Q: What are the target and the starting design?

A: The target, an HTH araC/xylS-type domain-containing protein from Ruegeria, is represented by this sequence: MPGQNAERRVDIVALTDVVDALVRDGRATIQSVAKEMGMSSRSLQRYLAVSGFTFSDIRNQAVNHAAMTMLTHSELSIAAVSKRLGYNNPSSFTRAFVRWNGATPGIYRRQMLKKKS

The starting design is a minibinder: MSEEEKELEEAIKEIAELRGEILRLAAELGLEDEKLANELEDAFEFAVIFGKRARKEPGAAPHALKIARKLLEKLRRRRKELRDRLRERRRRR

Computed backbone of the complex, before any changes:
């Protein structure tokens, strides 16, 4: 009989897979991720807070990773990367990327492509 | 391996060690339960995922390390709280 467990454990691998997919579509919000996980937004936020992370922590890590992948493994412009990740404008994306990584997306791309040769 | 990648791996190792220590302290206080164990395991699983991402995209290590350090600070505080409670209980006899 399902539903006898008063407290459902979240599958962390499934959660991160959902976040990753929605990030690449520029649609990763607490609402959309919670919906895919079959939870309310409040329940998901509380679950993550207990584990030591906010939703923003999880999403921003996934966004940063996706951005780096696009910058080094595609020829998308910085503006195109920004748009795919759901930023309203490239400046907002660039500010976030600098805050996380200490370099602009353009500098990061050039540095990583240089290491490949 | 970058310095940040190395520091991240060390942080993940310390997270695992703190998890075990917190559970042992909680058990001694009679506070241990499955909920606490699951919370700590989930936190560790996130940290491992961040570490895997940093190995795949080396530039991700500084950001992952910043997040891992937030968790480390929280776990160290939890350990201190449990140590303090245990010391206080022993004084009360």

All structures and outcomes here are computed predictions, not measurements.

Q: Where does the binder sit?

A: Its second helix runs along target Arg9, Ile12, Asp20, Tyr47 and Phe53. The following loop reaches target His65 and Met68, and the third helix meets target Asp57, Gln61 and Trp100. Each round alters the template, the best binder so far.

Q: How does the first change, E45W in the second helix, fare?

A: It ranks far worse, with no reliable pose. Binder Glu45 forms a salt bridge with target Arg9 and touches Ile12. Tryptophan gives up that charge and may be too bulky here.

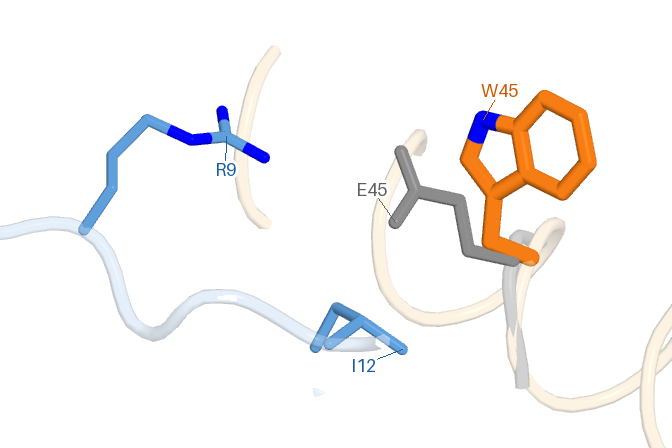
E45W beside target Arg9 and Ile12, with the old side chain gray, the new one orange and target residues blue. Dashes in these pictures mark polar contacts in a single prediction; the discussion ignores those that don't recur across predictions.

Q: What about F46Q, H63F and K74Y together?

A: This variant scores far below the template and cannot be placed confidently. Binder His63 lies against target Trp100, and Lys74 against target Gly52. Binder Phe46 fills a hydrophobic patch including target Ile12, Leu15, Phe53 and Ile58, so polar glutamine there is a plausible, unproven cause.

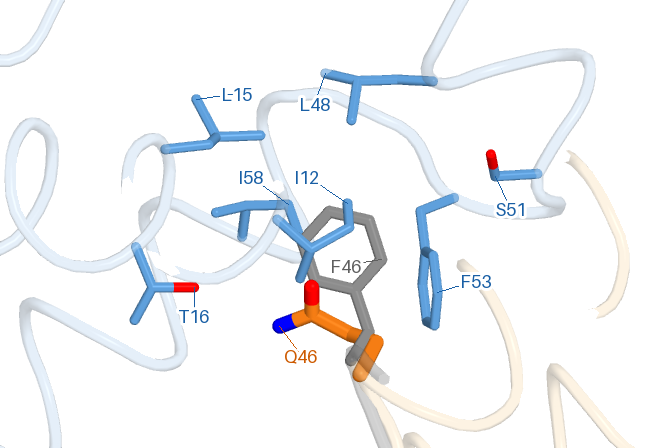
F46Q among target Ile12, Leu15, Phe53 and Ile58.

Q: And E39A, in the second helix?

A: It is predicted to bind better and becomes the template. Alanine keeps glutamate's contact with target Val50, probably suiting that nonpolar neighbor better than a charge does. Farther off, the binder's loop gains hydrogen bonds to target Thr69 and Tyr108.

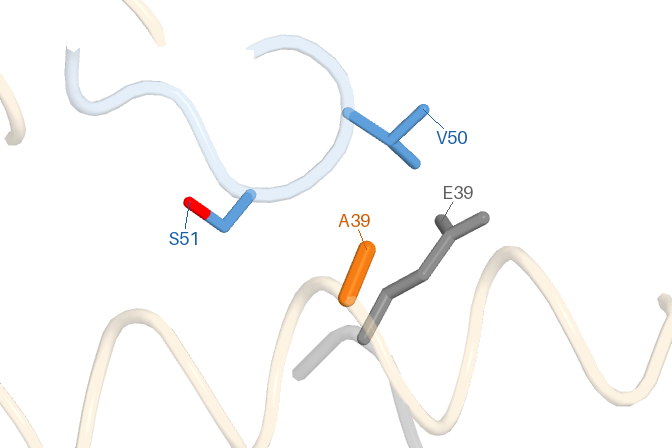
E39A near target Val50 and Ser51.

Q: What comes of R53K with H63N?

A: The pair ranks worse. Binder Lys53 preserves arginine's salt bridge to target Asp20, but the smaller Asn63 only grazes target Gln61, Asn64 and Trp100, where histidine fits snugly. That lost packing may be the cost.

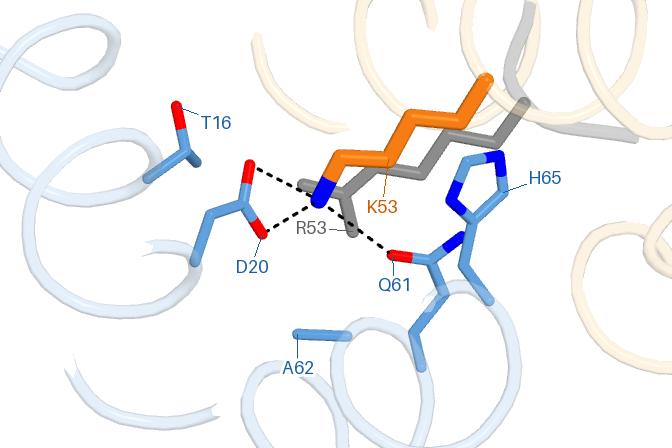
R53K near target Asp20, Gln61 and His65.

Q: How do H63F and I67T do, both in the third helix?

A: They score above the template, and both are carried forward. Binder Phe63 covers target Asn60, Gln61, Asn64 and Trp100 as histidine does, with a larger nonpolar ring. Binder Thr67 keeps isoleucine's contacts with target Phe53 and Gln61 and adds a hydrogen bond to the latter. Either could be responsible.

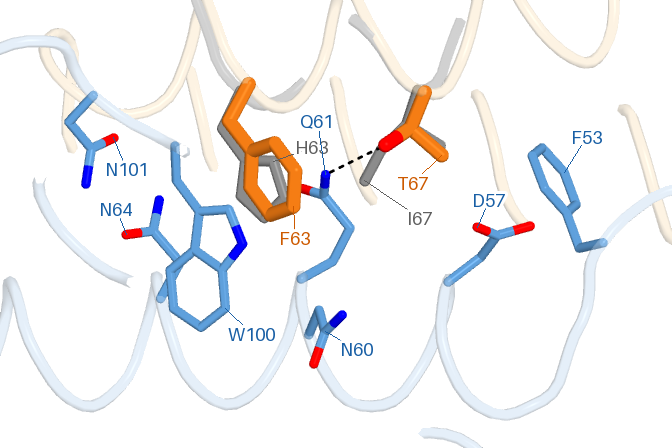
H63F and I67T with target Phe53, Gln61, Asn64 and Trp100.

Q: What happens with N38Y, A39D and A60E?

A: They are predicted to bind far more weakly. Binder Tyr38 loses asparagine's hydrogen bond to target Arg9, and Asp39 puts a charge back beside target Val50. Both may hurt, although binder Glu60 reaches farther than alanine and hydrogen-bonds to target His65.

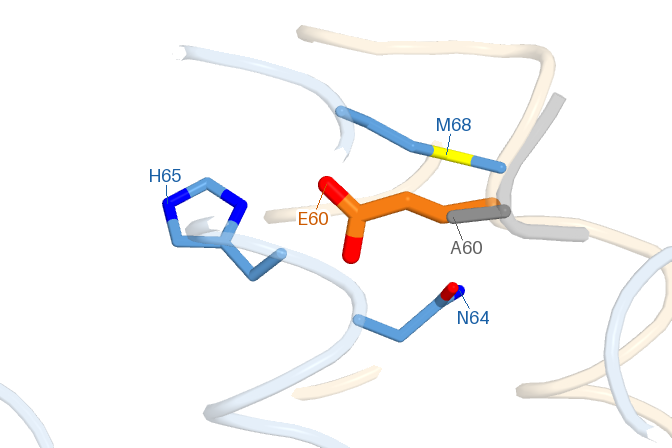
A60E near target Asn64, His65 and Met68.

Q: And E34K with F63L?

A: That combination ranks worse. Binder position 34, in the second helix, has no stable target contact either way. Leucine keeps phenylalanine's partners, including target Trp100, so the contacts leave the drop unexplained, though a flat ring may fit better.

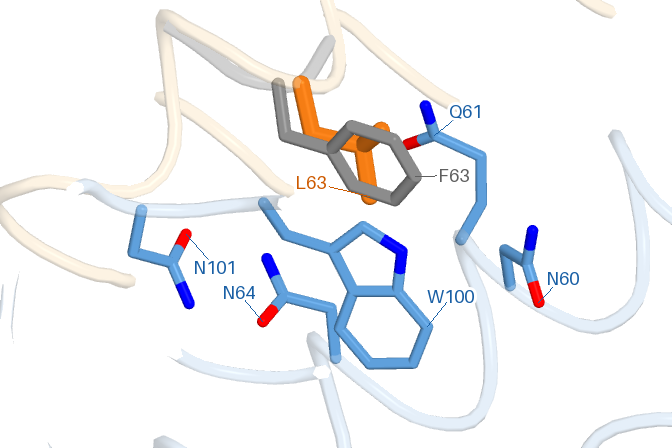
F63L beside target Gln61, Asn64 and Trp100.

Q: What do F46Y and R53K do?

A: They score below the template. Binder Lys53 still pairs with target Asp20, but Tyr46 loses phenylalanine's contacts with target Ile12, Leu15 and Leu48 while picking up Thr16. Its hydroxyl may be unwelcome in this hydrophobic patch.

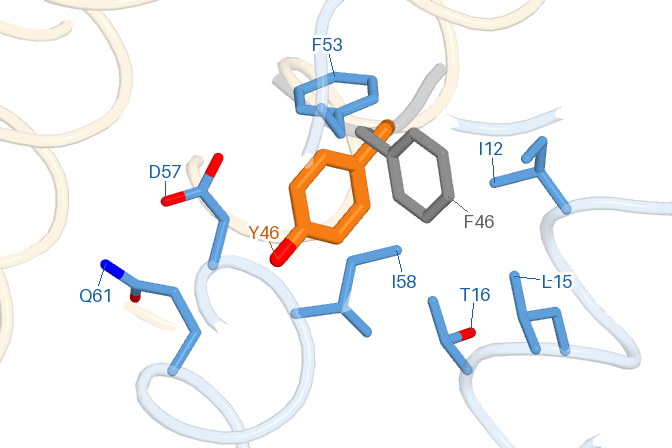
F46Y among target Ile12, Leu15, Thr16 and Phe53.

Q: How about E57I, in the binder's loop?

A: It ranks about the same, so the template stays. Isoleucine touches target His65 as glutamate does and adds Met68, suggesting that this position needs no charge.

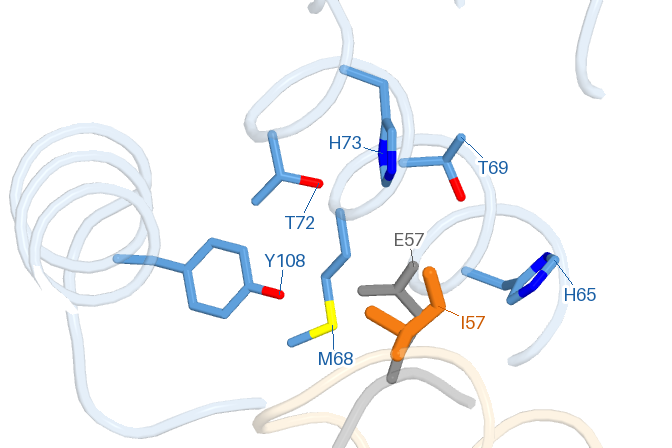
E57I near target His65 and Met68.

Q: And G59I, early in the third helix?

A: Predicted binding is worse. Glycine hardly reaches target Met68, Asn101 and Tyr108, whereas isoleucine rests against them. The added contact does not explain the decline; perhaps the branched side chain strains the start of the helix.

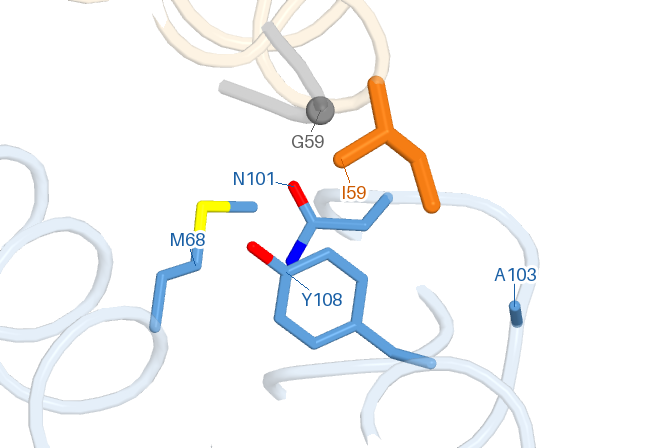
G59I near target Met68, Asn101 and Tyr108.

Q: What follows from N38E, D42Q and E57Q?

A: The variant scores level with the template and is not kept. Binder Gln42 gives up aspartate's salt bridge to target Arg9 and hydrogen-bonds to the backbone of target Val10 and Ile12. Binder Glu38 now pairs with that arginine, possibly compensating, while Gln57 adds hydrogen bonds to target His65 and Thr69.

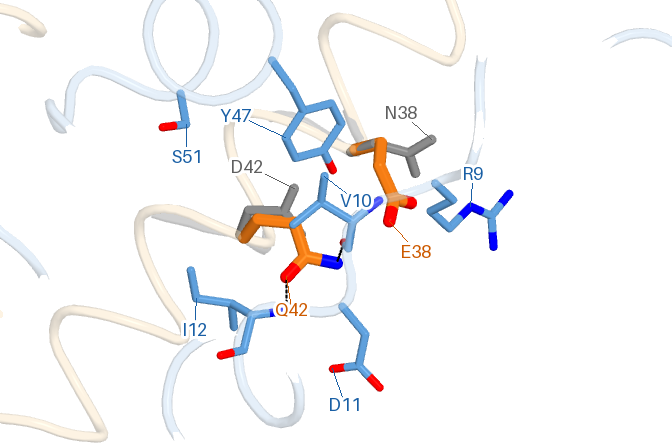
D42Q and N38E around target Arg9, Val10, Ile12 and Tyr47.

Q: What about E45P, K70R and L71M?

A: Together they rank far worse. Binder Arg70 keeps lysine's salt bridge to target Asp57, and Met71 extends leucine's contact with target Phe53 to Ser51 and Gly52. Binder Pro45 nearly loses target Ile12 and is the likeliest culprit, since proline disrupts helices.

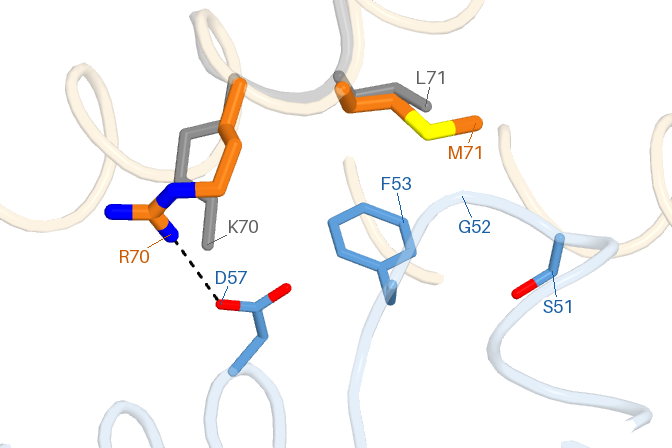
L71M and K70R near target Ser51, Gly52, Phe53 and Asp57.

Q: How does R53F with F63N fare?

A: It scores far below the template, and no dependable pose emerges. The changes remove both the positive charge facing target Asp20 and the ring against target Trp100. Either loss could matter.

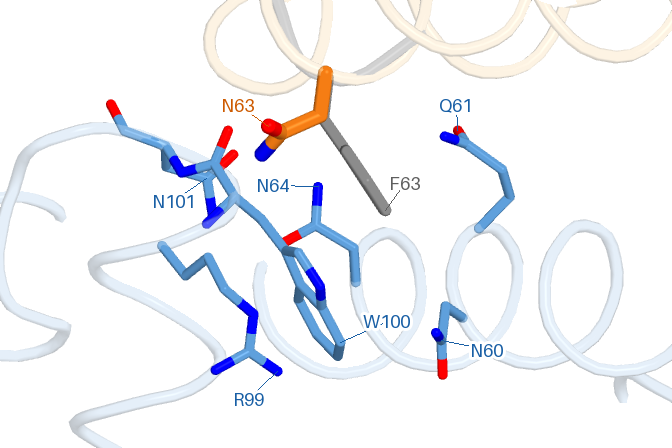
F63N, laid onto the earlier design's pose, near target Gln61, Asn64 and Trp100.

Q: And R53I alone?

A: It is predicted to bind far worse. Isoleucine still touches target His65 but cannot form the salt bridge to target Asp20. With nothing else changed, this argues for a positive charge at binder position 53.

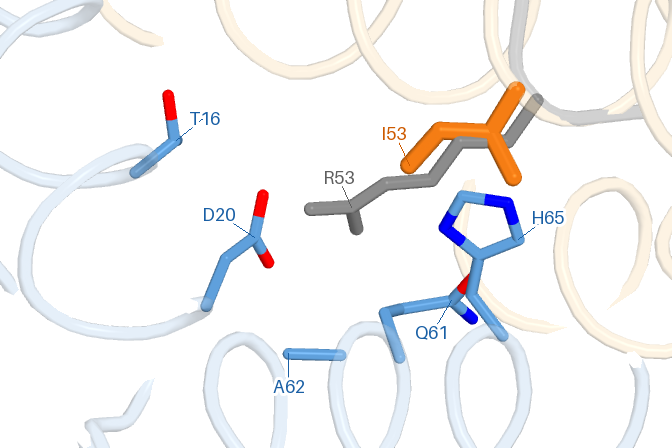
R53I near target Asp20 and His65.

Q: What does F63Q do alone?

A: It ranks far worse. Glutamine gains a hydrogen bond to target Asn64 and still touches Trp100, but loses Asn60. A flexible polar side chain seems a poor substitute for the ring's broad face.

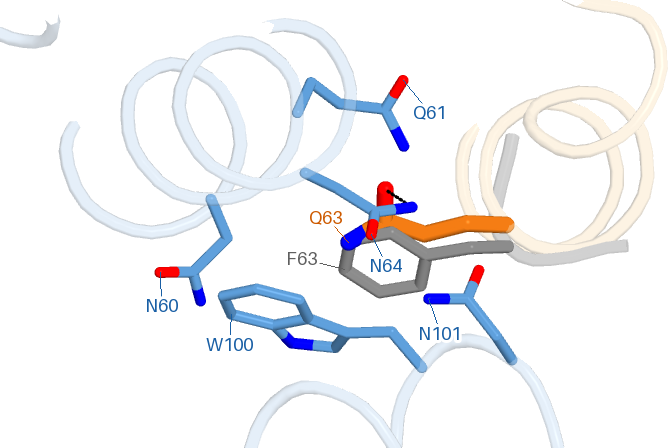
F63Q beside target Asn60, Asn64 and Trp100.

Q: What about F50L, R53K and F63I?

A: Predicted binding is weaker. Binder Leu50 keeps target Gln61 but loses target Phe53, Lys53 holds the bridge to target Asp20, and Ile63 loses target Asn60. The result fits a preference for a ring at binder position 63 without isolating it.

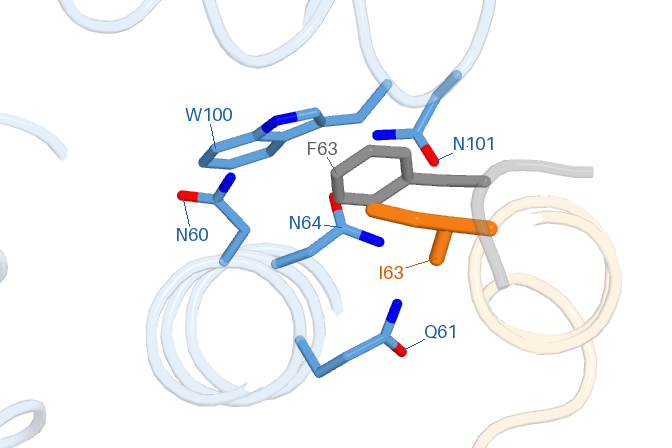
F63I beside target Asn60, Gln61 and Trp100.

Q: And D42N with K74H?

A: They rank about even with the template, which stays. Binder Asn42 trades the salt bridge to target Arg9 for a hydrogen bond, keeps its bond to Tyr47 and adds Ser51, so neutral polar contacts may suffice. Binder His74 still touches target Gly52, without lysine's hydrogen bond to that backbone.

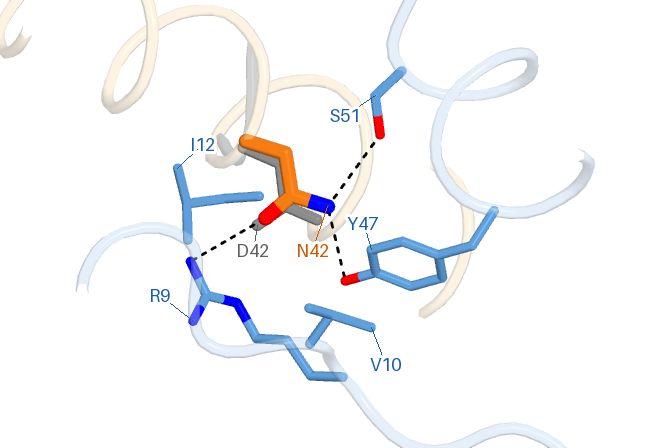
D42N near target Arg9, Tyr47 and Ser51.

Q: How do F50L, R53K and K74F fare?

A: They are predicted to bind more tightly and together form the new template. Binder Leu50 again touches only target Gln61, while Lys53 keeps the bridge to target Asp20 and adds a hydrogen bond from its backbone to target His65. Binder Phe74 trades lysine's hydrogen bond for packing across target Ser51 and Gly52. F50L and R53K also appear in the previous round with F63I, so retaining Phe63, adding Phe74 or both may make the difference.

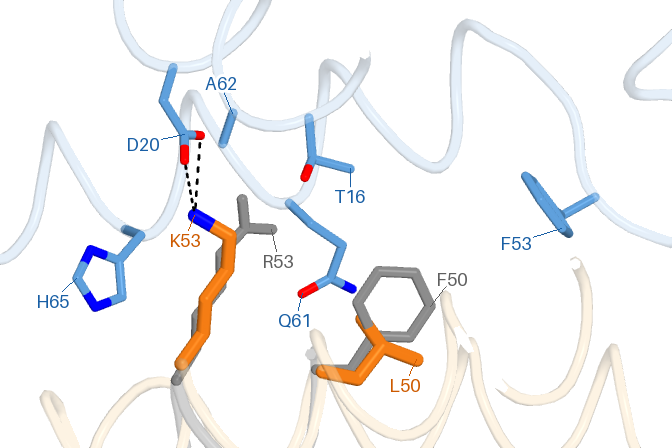
R53K and F50L near target Asp20, Phe53, Gln61 and His65.

Q: What about K66R with L71H, in the third helix?

A: The pair scores below the template. Binder Arg66 hydrogen-bonds to the backbone of target Arg99 and Trp100, where lysine makes scant contact. Binder His71 keeps leucine's partners, target Gly52 and Phe53, but may be too polar for them.

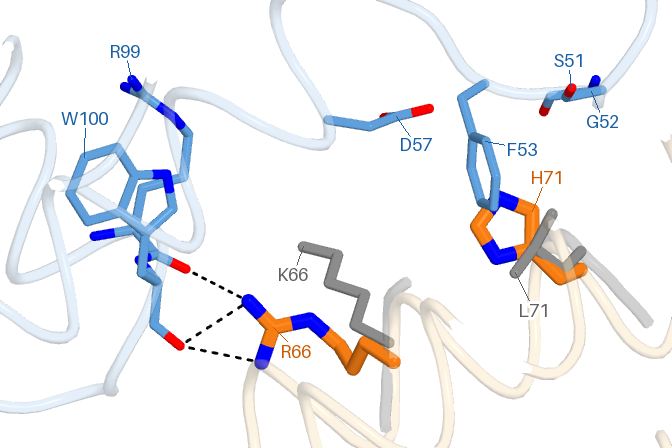
L71H and K66R near target Gly52, Phe53, Arg99 and Trp100.

Q: Which design comes out best overall?

A: The one carrying E39A, F50L, R53K, H63F, I67T and K74F. It ranks far better than the start, and its interface is predicted with confidence. Its sequence is: MSEEEKELEEAIKEIAELRGEILRLAAELGLEDEKLANALEDAFEFAVILGKKARKEPGAAPFALKTARKLLEFLRRRRKELRDRLRERRRRR

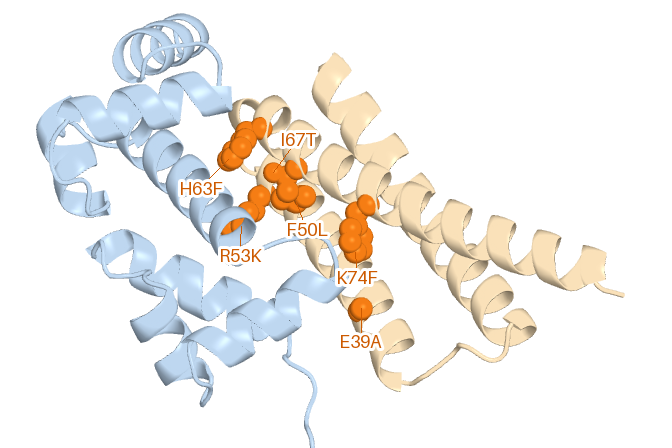
The whole final complex, with the target pale blue, the binder pale orange and side chains that differ from the start as orange spheres.

Q: What does this target want from a binder?

A: The predictions most clearly favor arginine or lysine at binder position 53, facing target Asp20, and phenylalanine at 63, against target Gln61 and Trp100. They also favor alanine at 39 beside target Val50 and, less certainly, phenylalanine at 46 against target Phe53 and Ile58.

Around these, the best design puts polar Asn38 and Asp42 by target Arg9, Thr67 by target Gln61 and Lys70 opposite target Asp57. Its nonpolar Leu50 meets target Gln61, while Leu71 and Phe74 cover the target's loop around Gly52. Several of these arrive in groups or are never varied alone, so their individual worth is uncertain. Binder positions 42 and 57 appear to tolerate losing their charge.

The predictions argue against an uncharged residue at binder position 53, glutamine at 63, tryptophan at 45 and isoleucine at 59. Combined changes also cast doubt on proline at 45, an acid at 39, more polar side chains at 46 or 71, and asparagine, leucine or isoleucine at 63.